Client: The target is an HPF/RaiA family ribosome-associated protein from Lysobacter.

Target sequence: MRIEINHDKNIQFDESVERHVRQTLDNTLARFADQVTRVEVHLHDKNAERRGANDRQCLLEAKVEGRPPLAVSDDADSIGAAITGAAKKLQRRLDTDLGRLH

Starting nanobody, numbered sequentially like the target: EVQLVESGGGLVEAGGSLRLSCVASGLTSDIFAEAWFRQVPGQEREFVSHIILIGGSTYYADSVKGRFTISRDNAKNAMYLQMNELKPDDTAVYYCAAPDDGGVYLTDEDKYKFWGQGTQVTVSS

In silico complex, binder last:
């Protein structure tokens, strides 16, 4: 499973954040690794457009073999929480769609 | 709550071009994707194209690949569909749509909660 990470220029993205993103996706999607060929991660800071809670967004776009692309998004107060939330949404959908075939 | 309004439909000769617009208003910060669907009377809605608002990733139905281009102007909350090399088979009511939650295959119409009123596109032979 290939992971590509993209982020807004005003997001602090260092080695620790990258490791967290990769570990979260690898752990959460482990049992779909032979069916999900690529995951694109988009980290967005909504502060320039909105004020208030949950101003960090993680969008995941998954390339699933033999299916149209699947996209999920989650908003949270931190990048780490947004990644975790989006990964869980993706896992639940994949469980529904691919788990029934196993 | 999100409201979507399409415009730009009309009558055009085969081989011509048309540009559709979809303007979003309301709680637009919760939108992560937008799509175009089309419907011929008496048929189910057909997926045309979608765009992911962050990063601009696009996806097209096979029937329109290479002829249609989806784009978005985030400052205007506007999505566009540039339709080139139009064919009579492209005649339909075109709808813009947005989901209210993630975790969906964006080609599936039943995953979309917010819909525009539709704009008629007619391609004459």
């Amino acid at each position: 499973m290939r992971i590509e990470i993209n982020h807004d220029k005003n997001i602090q993205f260092d080695e620790s954040v990258e490791r967290h993103v990769r570990q979260t996706l690898d752990n959460t999607l482990a049992r779909f690794a032979d069916q999900v060929t690529r995951v694109e991660v988009h980290l967005h800071d909504k502060n320039a457009e909105r004020r208030g809670a949950n101003d960090r967004q993680c969008l995941l776009e998954a390339k699933v073999e033999g299916r149209p692309p699947l996209a999920v998004s989650d908003d949270a107060d931190s990048i780490g929480a947004a990644i975790t939330g989006a990964a869980k949404k993706l896992q639940r959908r994949l469980d529904t769609d691919l788990g029934r075939l196993h | 709550e999100v409201q979507l309004v399409e415009s730009g439909g009309g009558l055009v000769e085969a081989g011509g071009s048309l540009r559709l617009s979809c303007v979003a208003s309301g709680l637009t910060s919760d939108i992560f994707a937008e799509a175009w669907f089309r419907q011929v009377p008496g048929q189910e809605r057909e997926f045309v194209s979608h765009i992911i608002l962050i990063g601009g990733s696009t996806y097209y139905a096979d029937s329109v690949k290479g002829r249609f281009t989806i784009s978005r102007d985030n400052a205007k909350n506007a999505m566009y569909l540039q339709m080139n090399e139009l064919k009579p088979d492209d005649t339909a009511v075109y709808y813009c749509a947005a989901p209210d939650d993630g975790g969906v295959y964006l080609t599936d119409e039943d995953k979309y909660k917010f819909w525009g009123q539709g704009t008629q596109v007619t391609v004459s032979s």

Consultant: All structures and changes in binding discussed here are predictions, not measurements.

Client: What happens with the binder's serine 29 to proline and phenylalanine 32 to leucine, both in CDR1?

Consultant: That variant is inferior by the score, so the starting design remains the baseline. Neither can be placed reliably on the target, which leaves no contacts to explain the difference.

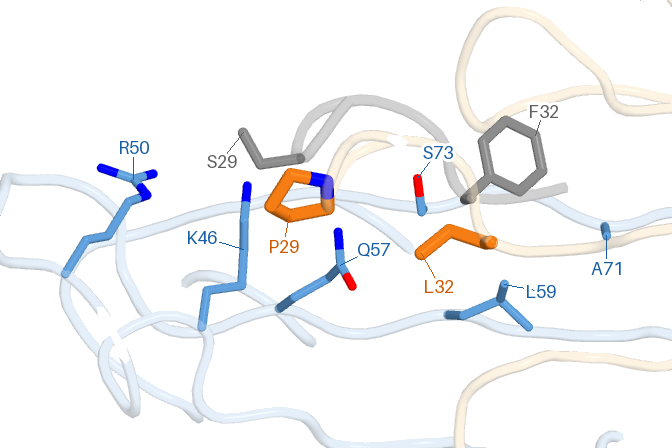
Serine 29 to proline and phenylalanine 32 to leucine near target Lys46, Leu59 and Ala71, with old side chains gray, new ones orange and target residues blue. Throughout, dashed lines are the polar contacts of just the one model drawn; a bond that most other predictions lack is treated as absent in the text.

Client: And valine 104 to glycine, in CDR3?

Consultant: It is superior by the score and becomes the baseline. A credible pose emerges, with a hydrogen bond between the backbones of Gly104 and the target's strand residue Ala71. Shedding the branched side chain probably lets the loop approach that strand.

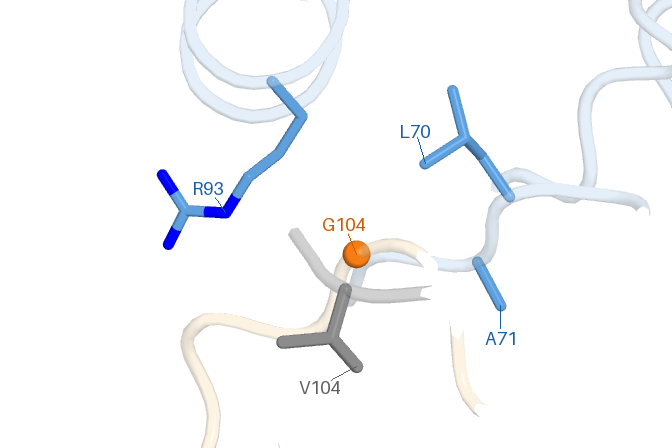
Valine 104 to glycine beside target Leu70, Ala71 and Arg93.

Client: What about phenylalanine 32 to lysine with glycine 55 to serine?

Consultant: By the score it is far inferior, and the baseline stays. Phe32 rests against target Leu59, Ala71, Val72 and Ser73, while Gly55 in CDR2 grazes target His42. The variant has no dependable pose. A charge on that largely nonpolar patch could be costly, though this pair alone cannot show it.

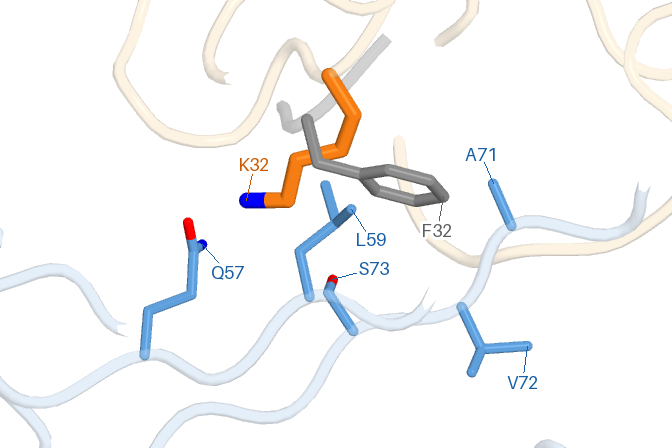
Phenylalanine 32 to lysine near target Leu59, Ala71, Val72 and Ser73.

Client: Then glycine 55 to serine by itself?

Consultant: This one is superior by the score and is carried forward. Where glycine only brushes the target, Ser55 settles against His42 and hydrogen-bonds to Glu61, a natural partner for a hydroxyl. That points to the lysine as the previous variant's problem.

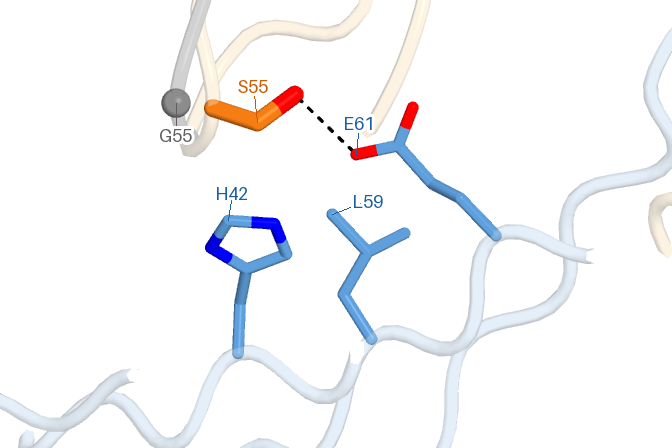
Glycine 55 to serine with target His42, Leu59 and Glu61.

Client: How do aspartate 101 to glycine and glycine 102 to valine fare in CDR3?

Consultant: The pair is inferior by the score and is dropped. Position 101 loses its light contact with target Ser73 and Lys89, and position 102 trades a backbone hydrogen bond to target Arg93 for a glancing touch. Binder Ser29 also bonds differently to target Lys46. The looser hold on the helix bearing Lys89 and Arg93 may be responsible.

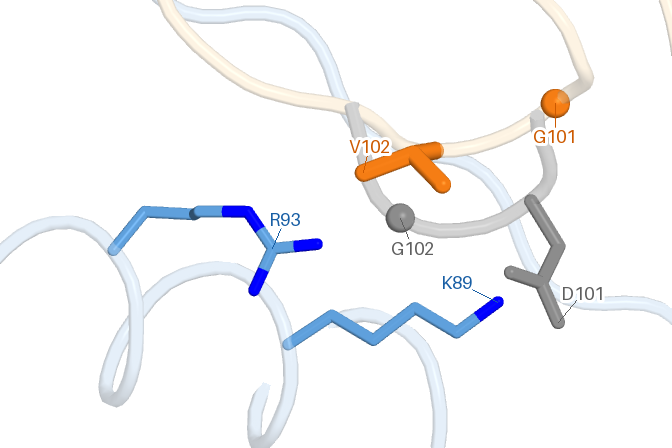
Aspartate 101 to glycine and glycine 102 to valine beside target Lys89 and Arg93.

Client: And tyrosine 105 to leucine with lysine 113 to alanine, in the same loop?

Consultant: Far superior by the score, this becomes the baseline. Tyr105 lies across the target from Arg67 through Leu70, and against Asp97. Leu105 keeps Pro68, Leu70 and Asp97, adding a backbone hydrogen bond to Asp97, with which binder Lys111 now forms a salt bridge. Position 113 has no lasting contact either way. The compact leucine may seat the loop better, but neither change can be credited alone.

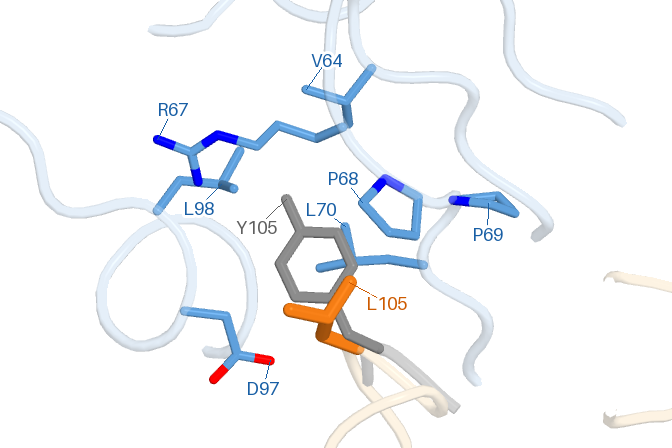
Tyrosine 105 to leucine among target Pro68, Pro69, Leu70 and Asp97.

Client: What of serine 29 to aspartate with isoleucine 54 to glutamine?

Consultant: They are about level by the score, so the baseline holds. Asp29 keeps the backbone bond to target Lys46 and adds a salt bridge to Arg50. In CDR2, Ile54 covers target His44, Gln57 and Leu59, whereas glutamine retains only His44, and binder Phe32 slips off Leu59. The gain and losses may cancel.

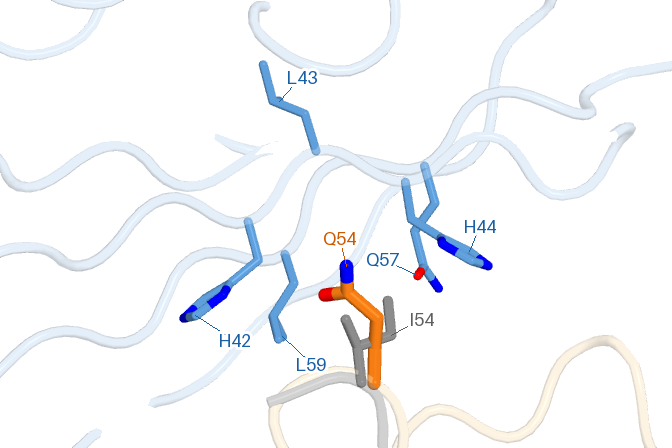
Isoleucine 54 to glutamine near target His44, Gln57 and Leu59.

Client: Phenylalanine 32 to isoleucine?

Consultant: The score is essentially unchanged, and Phe32 stays. Isoleucine holds target Ala71 and Val72 but not Leu59 or Ser73. Binder Ser29 gains packing on target Lys46, while binder Ile54 leaves target Gln57 and binder Asp101 loses a backbone bond to target Lys89. A smaller hydrophobic group apparently suffices here.

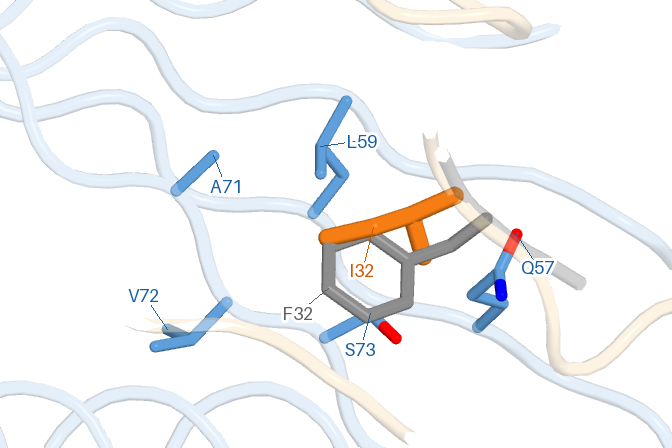
Phenylalanine 32 to isoleucine near target Leu59, Ala71, Val72 and Ser73.

Client: How about isoleucine 52 to arginine, in CDR2?

Consultant: That is far inferior by the score and is set aside. Ile52 sits against target Leu59 and Glu61, and with arginine the pose becomes uncertain. Although arginine could in principle pair with Glu61, losing the snug nonpolar contact seems to matter more.

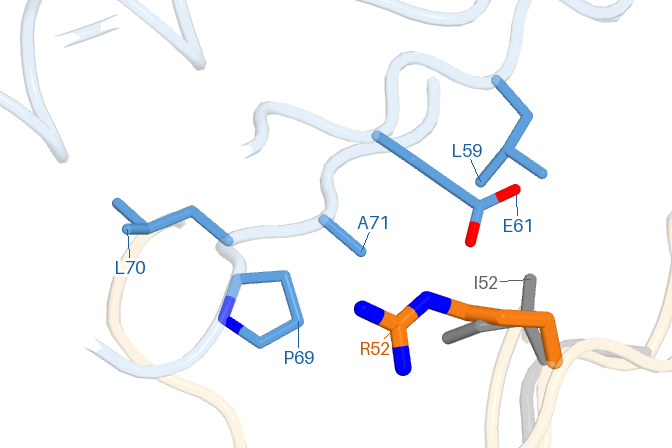
Isoleucine 52 to arginine, laid onto the baseline's pose, near target Leu59 and Glu61.

Client: And glycine 103 to leucine, in CDR3?

Consultant: The variant is far inferior by the score, so glycine stays. The backbone of Gly103 hydrogen-bonds to target Arg93, while leucine leaves no reliable pose. There may be little room between the target's strand and helix.

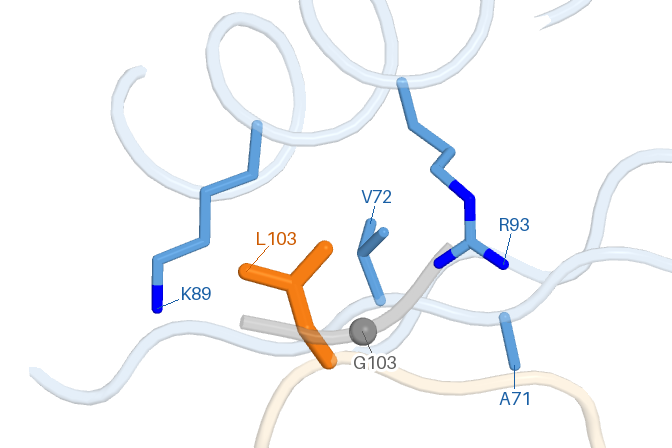
Glycine 103 to leucine near target Ala71, Val72, Lys89 and Arg93.

Client: What does isoleucine 52 to asparagine do?

Consultant: It comes out far inferior by the score, leaving the baseline intact. The pose that holds Ile52 on target Leu59 and Glu61 is again lost. Asparagine is neutral and near isoleucine's size, so together with arginine it suggests a need for hydrophobic character.

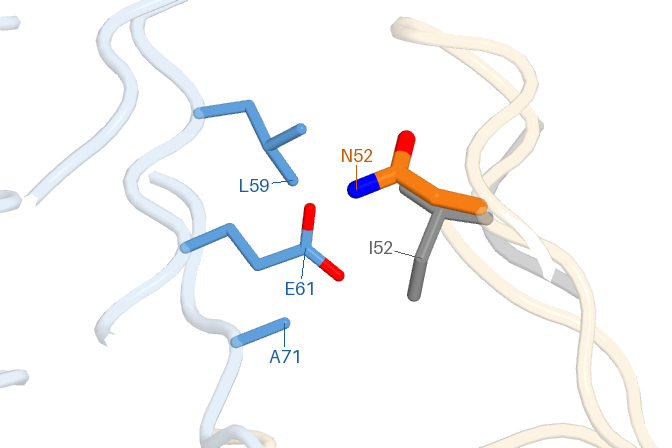
Isoleucine 52 to asparagine near target Leu59, Glu61 and Ala71.

Client: Glycine 103 to glutamate?

Consultant: By the score, it too is far inferior and goes no further. An acid might seem suited to target Lys89 and Arg93, but no trustworthy pose replaces the one with glycine's bond to Arg93. Complementary charge apparently cannot offset a poor fit.

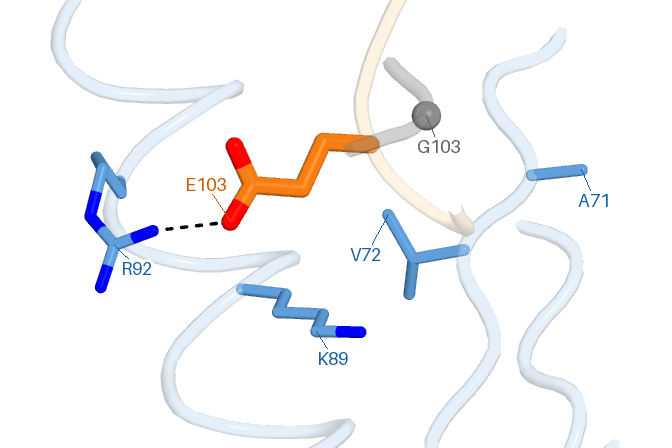
Glycine 103 to glutamate near target Ala71, Val72, Lys89 and Arg92.

Client: And leucine 105 to lysine?

Consultant: Lysine is inferior by the score, so Leu105 remains. It keeps target Pro68 and the backbone bond to Asp97, but loses packing on Leu70 and Asp97 and gains no salt bridge. Binder Phe32 also leaves target Leu59. Leucine's branched, nonpolar tip probably suits Leu70 better.

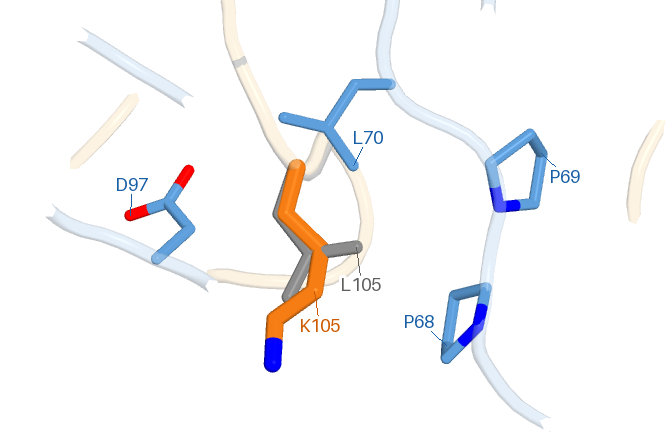
Leucine 105 to lysine with target Pro68, Leu70 and Asp97.

Client: What about glycine 103 to tryptophan?

Consultant: The result is far inferior by the score and is discarded. The binder cannot be placed with confidence, so the bond to target Arg93 is no longer supported. Such a large ring would plausibly crowd the helix.

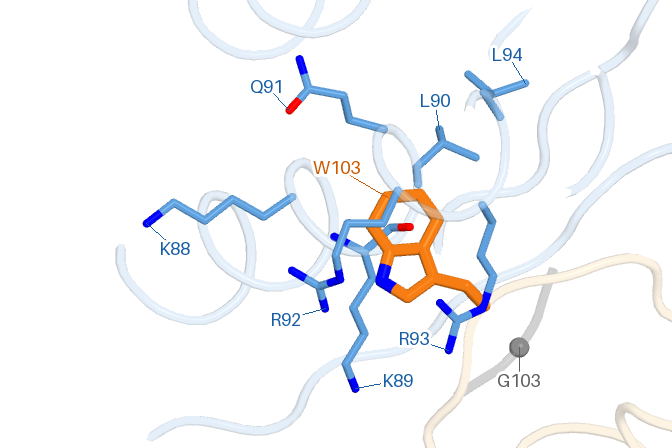
Glycine 103 to tryptophan, laid onto the baseline's pose, near target Lys89, Arg92 and Arg93.

Client: Leucine 106 to alanine, further along CDR3?

Consultant: This is far inferior by the score, and Leu106 is kept. Leucine leans on target Ala71, whereas alanine merely skims Arg93. Binder Leu105 now packs and bonds with Ala71, and binder Asp30 gains a salt bridge to target Lys46. However, binder Ile52 and Ile54 both leave target Leu59, and Ile54 also leaves Gln57. Leu106's bulk seems to keep the wider interface aligned.

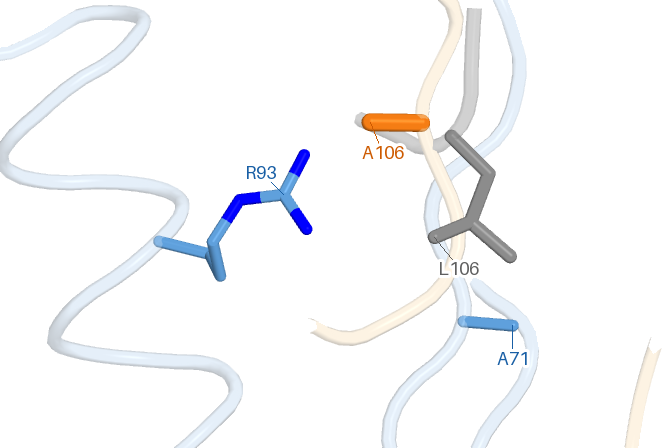
Leucine 106 to alanine beside target Ala71 and Arg93.

Client: And glycine 103 to serine?

Consultant: Serine is far inferior by the score, so the baseline stands. Even this small side chain costs the pose with its bond to target Arg93. Taken with the other replacements, it suggests either no space for a side chain or a backbone bend that only glycine adopts easily.

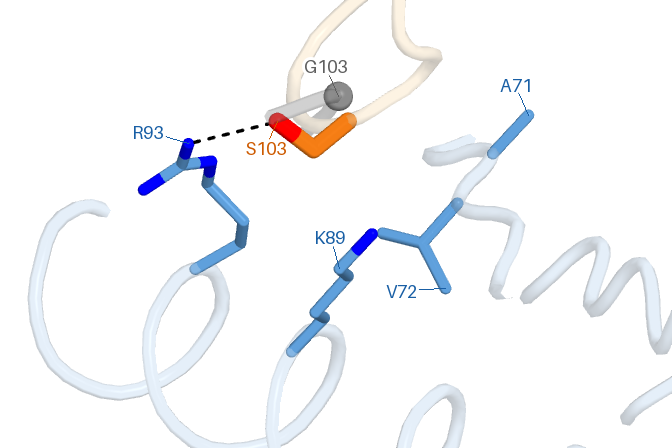
Glycine 103 to serine near target Ala71, Val72, Lys89 and Arg93.

Client: How about phenylalanine 32 to tyrosine with glycine 104 to asparagine?

Consultant: The combination is far inferior by the score and is not kept. With no convincing pose, neither Phe32's packing around target Val72 nor Gly104's backbone bond to target Ala71 has a counterpart. A side chain at 104 may obstruct, as valine seemed to, but tyrosine's hydroxyl could also contribute.

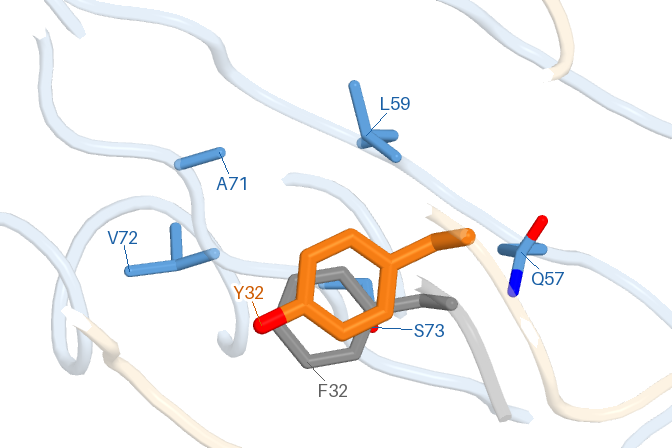
Phenylalanine 32 to tyrosine near target Leu59, Ala71, Val72 and Ser73.

Client: Serine 57 to threonine with tyrosine 59 to aspartate, in CDR2?

Consultant: By the score that pair is far inferior, and the baseline is retained. Threonine preserves serine's hydrogen bond to target Glu61. Tyr59 lies against target Pro68 and Pro69, while aspartate makes no stable contact. Aromatic rings pack well on prolines, so losing the ring is the likelier cause, though it is not isolated.

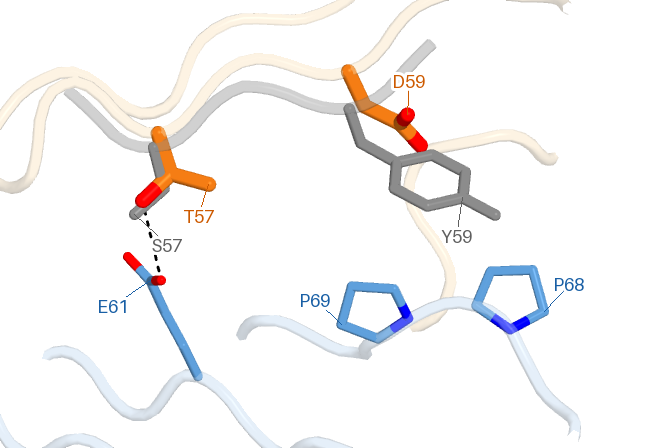
Serine 57 to threonine and tyrosine 59 to aspartate with target Glu61, Pro68 and Pro69.

Client: And isoleucine 54 to methionine with tyrosine 59 to tryptophan?

Consultant: The variant is comparable by the score and does not replace the baseline. Methionine keeps target His44, Gln57 and Leu59 and reaches His42, while tryptophan covers the same prolines as tyrosine. Binder Phe32 loses target Leu59. Similar chemistry appears to give a similar fit.

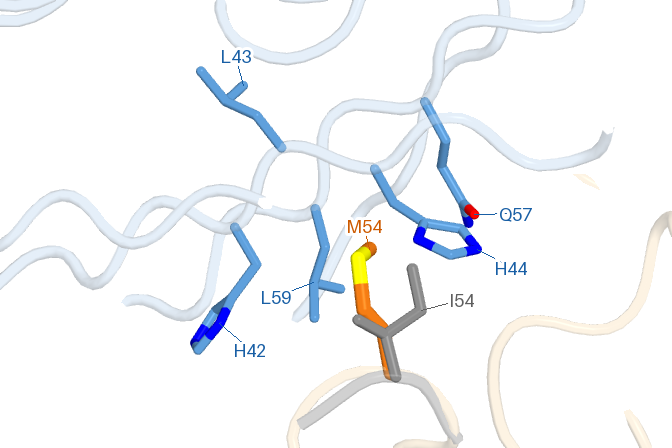
Isoleucine 54 to methionine near target His42, His44, Gln57 and Leu59.

Client: Which design is best overall?

Consultant: The one carrying glycine 55 to serine, valine 104 to glycine, tyrosine 105 to leucine and lysine 113 to alanine. It is far superior to the start by the score, with a confidently predicted interface.

Final sequence: EVQLVESGGGLVEAGGSLRLSCVASGLTSDIFAEAWFRQVPGQEREFVSHIILISGSTYYADSVKGRFTISRDNAKNAMYLQMNELKPDDTAVYYCAAPDDGGGLLTDEDKYAFWGQGTQVTVSS

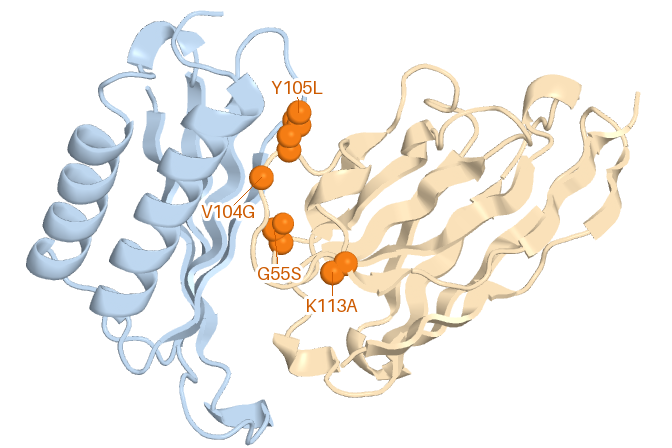
The final complex, with the target pale blue, the binder pale orange and side chains that differ from the start as orange spheres.

Client: So what does this target want from a binder?

Consultant: The predictions favor glycines at binder positions 103 and 104, whose backbones bond to target Arg93 and Ala71. Beside them, they favor Leu105 against target Pro68, Leu70 and Asp97, Leu106 on target Ala71, and Lys111 paired with target Asp97.

Across the target's strands, they favor hydrophobic side chains around Leu59 and Ala71: isoleucine at binder position 52, and phenylalanine or isoleucine at 32. Position 54 appears more tolerant. Small hydroxyl side chains at binder positions 55 and 57 suit target Glu61, and an aromatic ring at binder position 59 suits the target's prolines.

They argue against side chains at 103 and probably 104, polar residues at 52, lysine at 32 or 105, and trimming Leu106. A new salt bridge, as modelled here, is no assurance of improvement when nonpolar packing is lost with it.